Student: The target is a predicted nucleic acid-binding protein containing a PIN domain, from the Rhizobium/Agrobacterium group.

Target sequence: MASIDRIYLDTNVFVLAFERKDRSGAILSDLFFNVEKGSMPLFVTSELTLSELLVIPYRNGDAELIEAYAVLLQNDDWLEVVPVKRPVLIQAAMLRSHRKGLKLPDAIHLSSASGAGCSHFLTADMGINVQVAEQEGPLTVLRPDEPTLTSLIESLAR

Starting minibinder sequence: DEDKRRLLRLIDEEAAKVAAKLSDDDSEENIYYRKKAERLGDLAARVGAKPMSKLELLHEQFDLYILRTDDDEAERRDEYYRGR

Predicted starting complex, target first:
């Protein structure tokens, strides 16, 4: 696996890790709780992620799930949550100008990952691929499948 | 401490709902609810056994969510966020 610095977590990864307990989700959850906590969190996401996670809970009136995600999506030992500020938005617009099929939320996630210095971008969204990520800079797209996550864990344990 | 007591109450409430659905037969439906009741008991035991950090309690809160959410709804949520 390529040299690992920081790993950006797309919105769907949180659903997989915390709302599902299939094998991939269990591996993700274990990874988040057991990674050695250094001076900087290994995992990064965006305040945009919170707003995306809350859509369905609000539609369902699920106050407990709303609160759980509000607590989870805070800066902590294991996770940095970056704000969506003007430099991110400007870069997101530039990305979309070159890729007409790139949705705005995806562009904001990619720009946030780049701005935070992430080496990897973890997502189940097949619309985000190597071609899109390479134009953003040296950002390796990972899928949250069992072989990939196992390889990631082995790389982090060295 | 107050978060822990709240979570234990929520687990007890869900366990009561599941217990009301149990029967004496060996139907697939009854096996499903017996398994849920067992997992809710295990969850309550874990939460009650020792002091827990905020992150640990949050993890158990999501486990409760999983146990109270049916598989069809969980699948719809997963598909929504994968393709958003």
């Amino acid at each position: 696996m390529a040299s690992i610095d920081r790993i950006y977590l797309d919105t769907n990864v949180f659903v997989l890790a915390f709302e599902r307990k299939d094998r991939s989700g269990a591996i993700l959850s274990d990874l988040f709780f057991n990674v050695e906590k250094g001076s900087m969190p290994l995992f990064v996401t965006s305040e945009l992620t919170l707003s995306e996670l809350l859509v369905i809970p609000y539609r369902n009136g699920d106050a407990e799930l709303i609160e759980a995600y509000a607590v989870l999506l805070q800066n902590d030992d294991w996770l940095e949550v970056v704000p969506v500020k003007r430099p991110v938005l400007i870069q997101a617009a530039m990305l979309r100008s070159h890729r007409k099929g790139l949705k705005l939320p995806d562009a904001i996630h990619l720009s946030s990952a780049s701005g935070a210095g992430c080496s990897h971008f973890l997502t189940a969204d097949m619309g985000i691929n190597v071609q899109v990520a390479e134009q953003e800079g040296p950002l390796t797209v990972l899928r949250p499948d069992e072989p990939t996550l196992t390889s990631l864990i082995e790389s982090l344990a060295r | 401490d107050e978060d822990k007591r709240r979570l234990l109450r929520l687990i007890d409430e869900e366990a009561a709902k599941v217990a009301a659905k149990l029967s004496d037969d060996d139907s697939e439906e009854n096996i499903y609810y017996r398994k849920k009741a067992e997992r809710l008991g295990d969850l309550a035991a874990r939460v009650g056994a020792k002091p827990m950090s905020k992150l640990e309690l949050l993890h158990e809160q999501f486990d409760l969510y999983i146990l109270r959410t049916d598989d069809d709804e969980a699948e719809r949520r997963d598909e929504y966020y994968r393709g958003r």

Tutor: All the structures and binding effects here are predictions, not measurements.

Student: In the first trial, does the binder mutation Q61V increase binding, decrease it or leave it unchanged?

Tutor: Predicted binding is about unchanged, so the starting design stays. Q61, in the binder's third helix, only grazes target E64 and A68, and valine grazes just A68. The glutamine seems to contribute little.

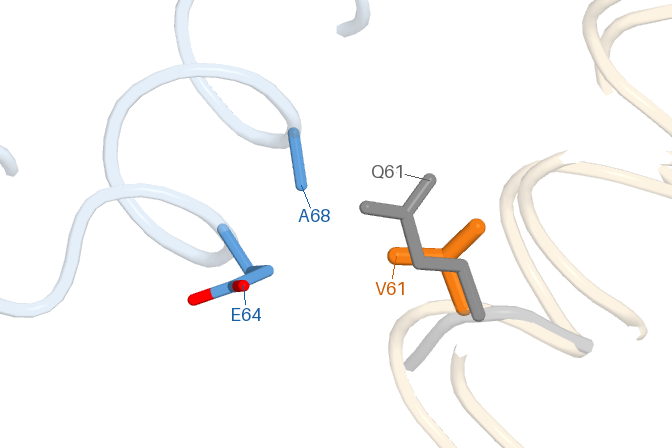
Q61V near target E64 and A68, with the old side chain gray, the new one orange and target residues blue. Here and below, any dashes link polar atoms that lie close in one sampled model; the text goes by what most predictions agree on, which may be fewer bonds.

Student: Can L58F be regarded as beneficial?

Tutor: No, it is predicted to be detrimental, and leucine stays. L58, in helix 3, rests against target A68, V71 and L72. Phenylalanine cannot be placed reliably, so a poor fit of its larger ring on this hydrophobic patch is only a guess.

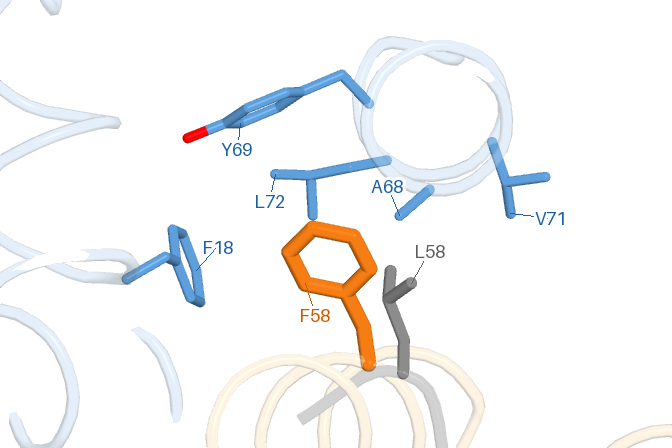
L58F beside target A68, V71 and L72.

Student: Which direction does affinity move with D78W?

Tutor: Sharply upward in the predictions, making this the best design so far. Binder D78, in helix 4, lies against target R20 and forms a salt bridge with it. Tryptophan gives up the charge pairing but still meets R20, and also reaches target N12, V15, L16 and A124. Covering that partly hydrophobic surface probably outweighs the lost salt bridge. Nearby, binder R82 and R84 gain backbone hydrogen bonds to target N12, while binder Y81 and R82 lose their packing against N12 and A124, respectively.

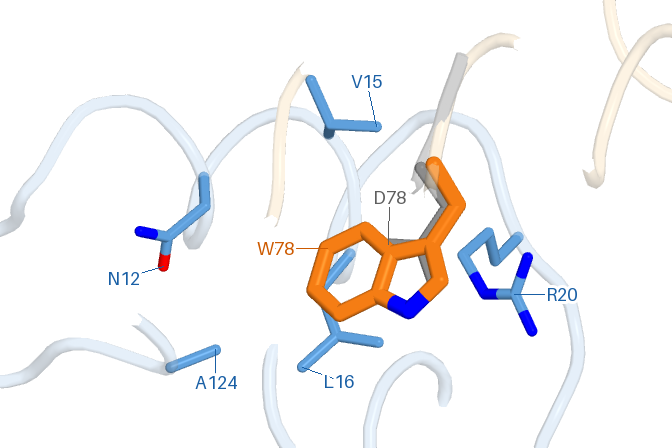
D78W with target N12, V15, L16, R20 and A124.

Student: Does adding I66M favour or disfavour binding?

Tutor: It favours predicted binding and joins D78W in the best design so far. I66, in helix 3, contacts target E19 and K21, while methionine keeps only E19. Elsewhere, binder L55 gains target F32, and binder H59 and Y65 gain hydrogen bonds to the target's A17 backbone and D62, respectively. Binder R6 and L10 lose target E64, and binder L58 loses target A68. Removing isoleucine's branch next to the backbone may let the helix settle better.

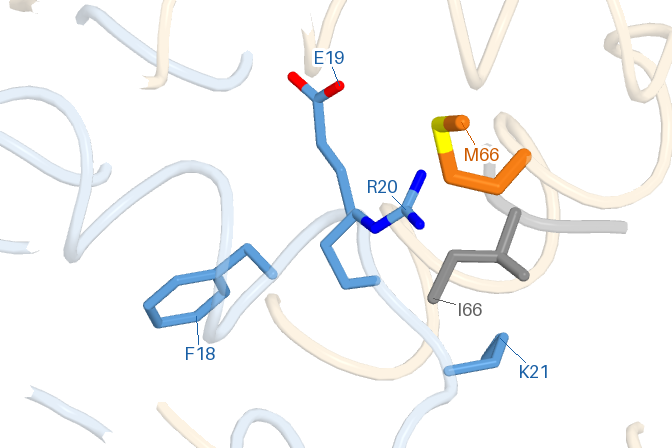
I66M beside target F18, E19, R20 and K21.

Student: Would L55A hurt the binder's grip?

Tutor: Yes, it is expected to weaken binding relative to the best design so far. L55, in helix 3, nestles among the target's aromatic F18, F32, F33 and W78. Alanine reaches only F33, and binder H59 loses its hydrogen bond to target A17. Some contacts return elsewhere, but alanine appears too small for this patch.

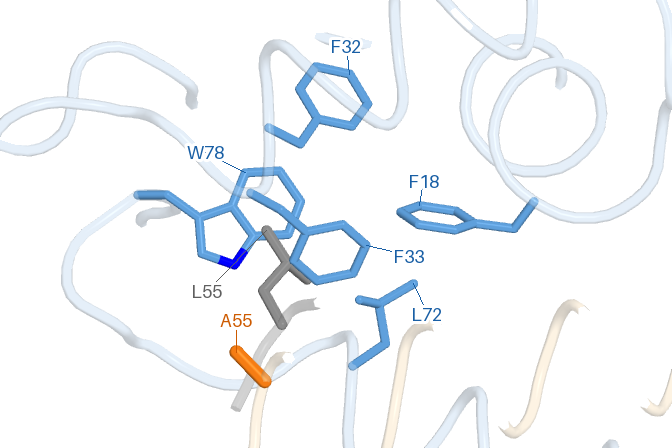
L55A among target F18, F32, F33, L72 and W78.

Student: How would you classify the effect of Q61F?

Tutor: Predicted binding decreases, so glutamine stays. Where Q61 only brushes target A68, phenylalanine presses against E64, L65 and A68. However, binder L55 loses target F18 and F32, and the hydrogen bond from binder H59 disappears. Unlike the smaller valine, the ring may push helix 3 away from more valuable contacts.

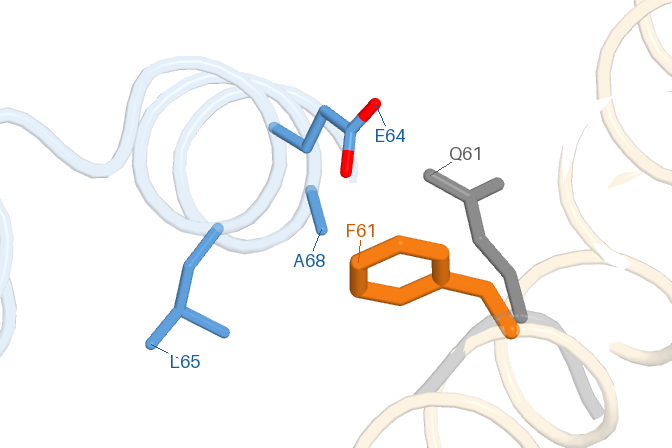
Q61F facing target E64, L65 and A68.

Student: Is G83R beneficial for engaging the target?

Tutor: No, it is predicted to be inconsequential and is not kept. In the binder's terminal loop, glycine and arginine alike only skim target D125. Despite the opposite charges, no salt bridge forms.

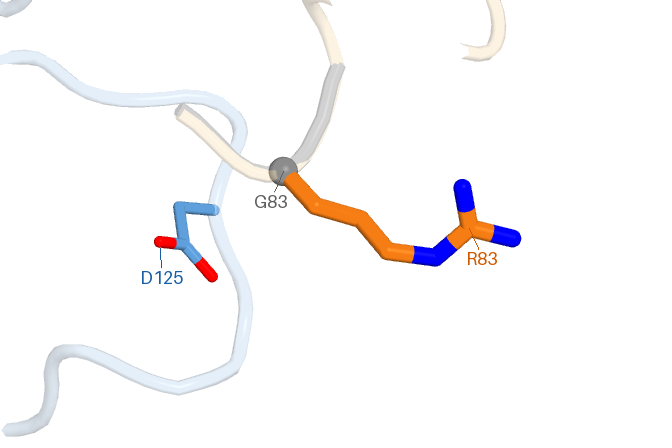
G83R near target D125.

Student: Which way does affinity go with R82Y?

Tutor: Downward, by prediction, so arginine stays. R82, at the end of helix 4, lightly touches target N12, A124 and D125. Tyrosine settles against A124, and binder R77 and Y81 gain packing too. These contacts do not explain the decline.

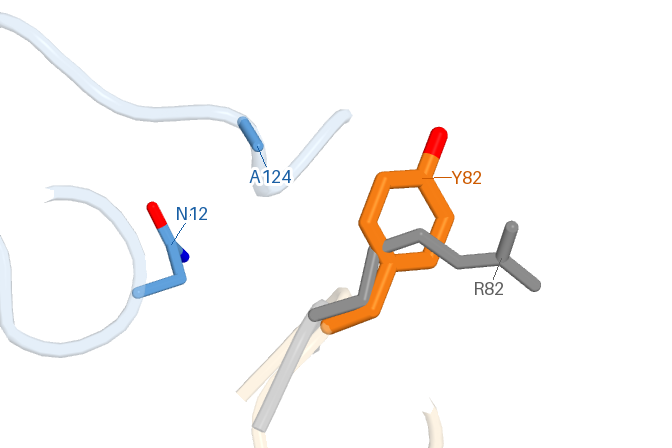
R82Y beside target N12 and A124.

Student: Comment on whether L55Y favours or disfavours binding.

Tutor: It disfavours modelled binding and is dropped. Tyrosine retains target F33 and W78 but loses leucine's contacts with F18 and F32. The hydrogen bonds from binder H59 and Y65 go as well. Together with alanine, this suggests that the patch suits a medium-sized nonpolar side chain.

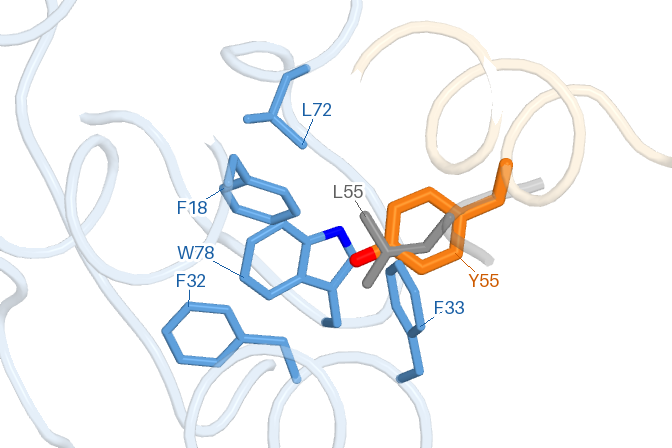
L55Y among target F18, F32, F33, L72 and W78.

Student: Would the H59W variant hurt the binder's hold?

Tutor: Yes, weaker binding is predicted, so histidine stays. H59, in helix 3, sits against target F18, S29 and F33 and hydrogen bonds to the backbone of A17. Tryptophan touches all of them but lacks that bond. Extra bulk apparently cannot replace a well-placed polar contact.

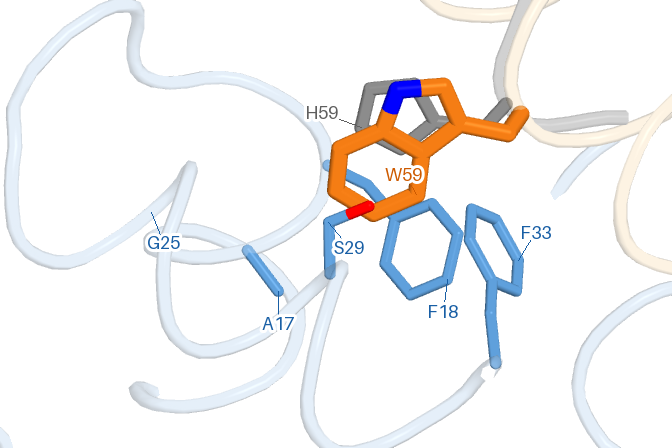
H59W with target A17, F18, G25, S29 and F33.

Student: Is binding increased, decreased or unchanged with M66F?

Tutor: Essentially unchanged in the predictions, so methionine stays. Phenylalanine keeps the contact with target E19 and adds L65, while binder W78 picks up target A124. Neither methionine nor phenylalanine branches next to the backbone, which fits the idea that isoleucine's shape is the limitation here.

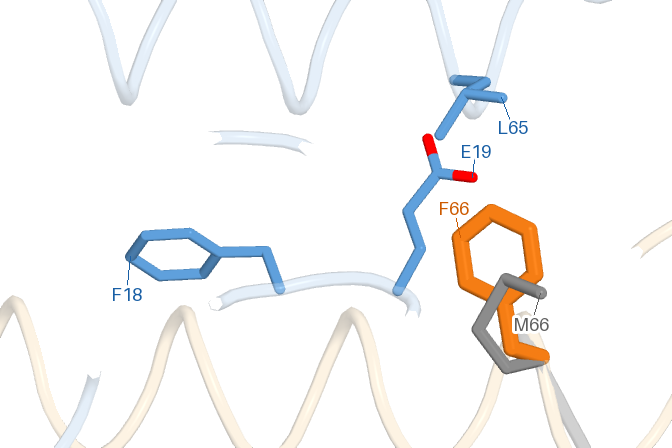
M66F beside target F18, E19 and L65.

Student: Can R68L be counted as beneficial?

Tutor: No, its computed effect is negligible, and it is not carried forward. R68, in helix 3, forms a salt bridge with target E64, whereas leucine makes no lasting contact. That bridge seems dispensable, as charge pairs exposed to water often are.

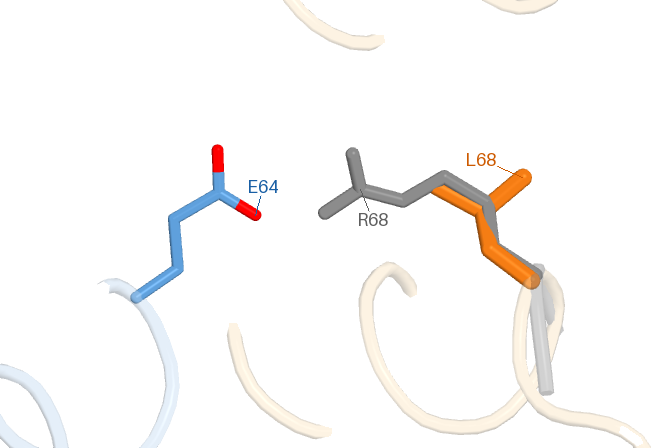
R68L near target E64.

Student: Where does affinity move with R84V?

Tutor: Predicted affinity stays about where it is, and arginine remains. As the binder's last residue, R84 now makes only glancing contact with target D10, T11, N12, E52 and D125. Valine sits just as loosely in this acidic region, suggesting that the tip is no anchor. Binder Y65 also trades target D62 and L65 for A68, with no evident net cost.

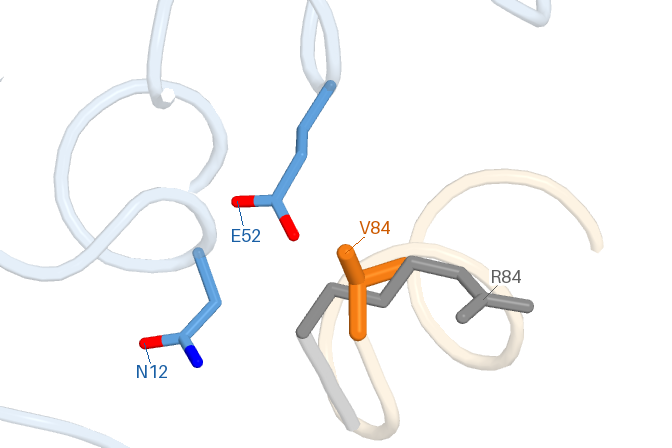
R84V near target N12 and E52.

Student: Does R82G favour or disfavour binding?

Tutor: It strongly disfavours predicted binding and is dropped. Arginine's light contacts with target N12 and A124 persist with glycine, and only the one with D125 goes, which hardly explains so large an effect. Farther away, binder H59 loses target S29 and binder Y65 loses target D62. Flexible glycine may fray the end of helix 4, though the tyrosine result suggests that arginine offers something beyond simply having a side chain.

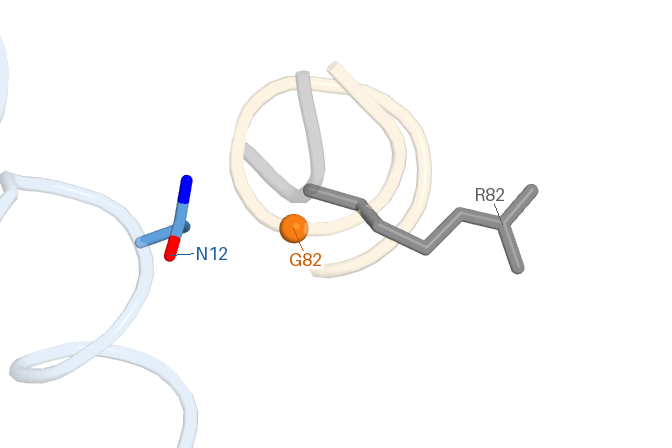
R82G beside target N12.

Student: Would R77L hurt the binder's grip?

Tutor: Yes, it is predicted to weaken binding greatly, so arginine stays. R77, in helix 4, forms a salt bridge with target E19. Leucine loses it and leans on target I56 instead. This charge pair appears to matter far more than the one made by binder R68, and a hydrophobic contact does not make up for it.

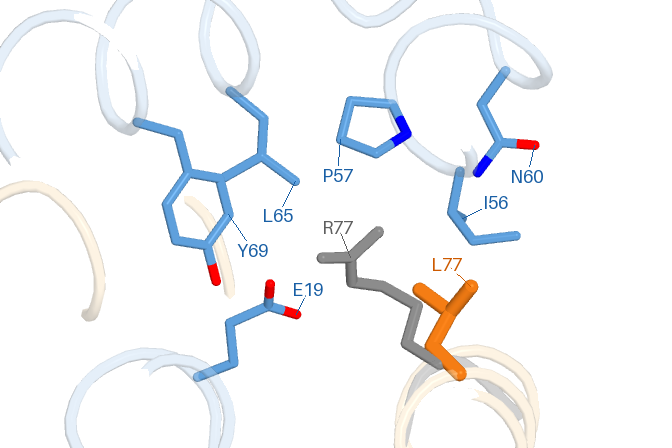
R77L with target E19, I56 and their neighbours.

Student: Which design is best overall?

Tutor: The D78W/I66M design, which is predicted to bind far better than the start and has a confidently modelled interface.

Its sequence is: DEDKRRLLRLIDEEAAKVAAKLSDDDSEENIYYRKKAERLGDLAARVGAKPMSKLELLHEQFDLYMLRTDDDEAERRWEYYRGR

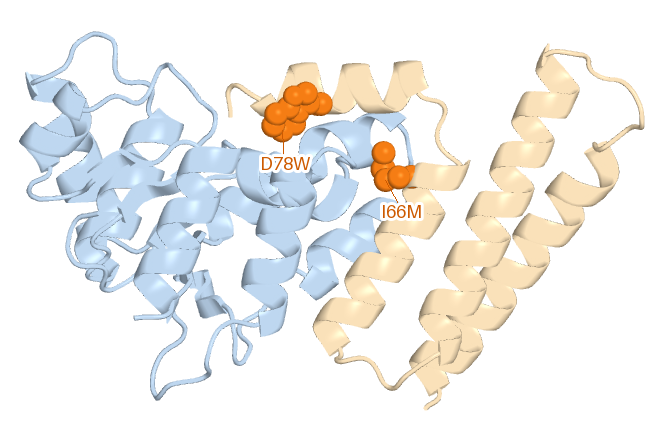
The whole final complex, with the target pale blue, the binder pale orange and the D78W/I66M side chains as orange spheres.

Student: What does this target want from a binder?

Tutor: The predictions favour well-fitted hydrophobic side chains on helices 3 and 4, supported by specific polar contacts. On helix 3, that means leucine at 55 for the target's aromatic cluster, leucine at 58 for target V71 and L72, and histidine at 59 for the target's A17 backbone. At 66, methionine does better than isoleucine, and phenylalanine serves about as well.

On helix 4, they favour tryptophan at 78 over target V15 and L16, arginine at 77 for target E19, and arginine at 82, for reasons the contacts leave unclear. Binder F62, Y65, Y80 and Y81 also lie against the target, though no trial tests them.

The changes to avoid are large rings at 58 or 61, tryptophan at 59, alanine or tyrosine at 55, leucine at 77, and glycine or tyrosine at 82. The substitutions tried at 68, 83 and 84 make little predicted difference, so those side chains seem to carry little of the interface.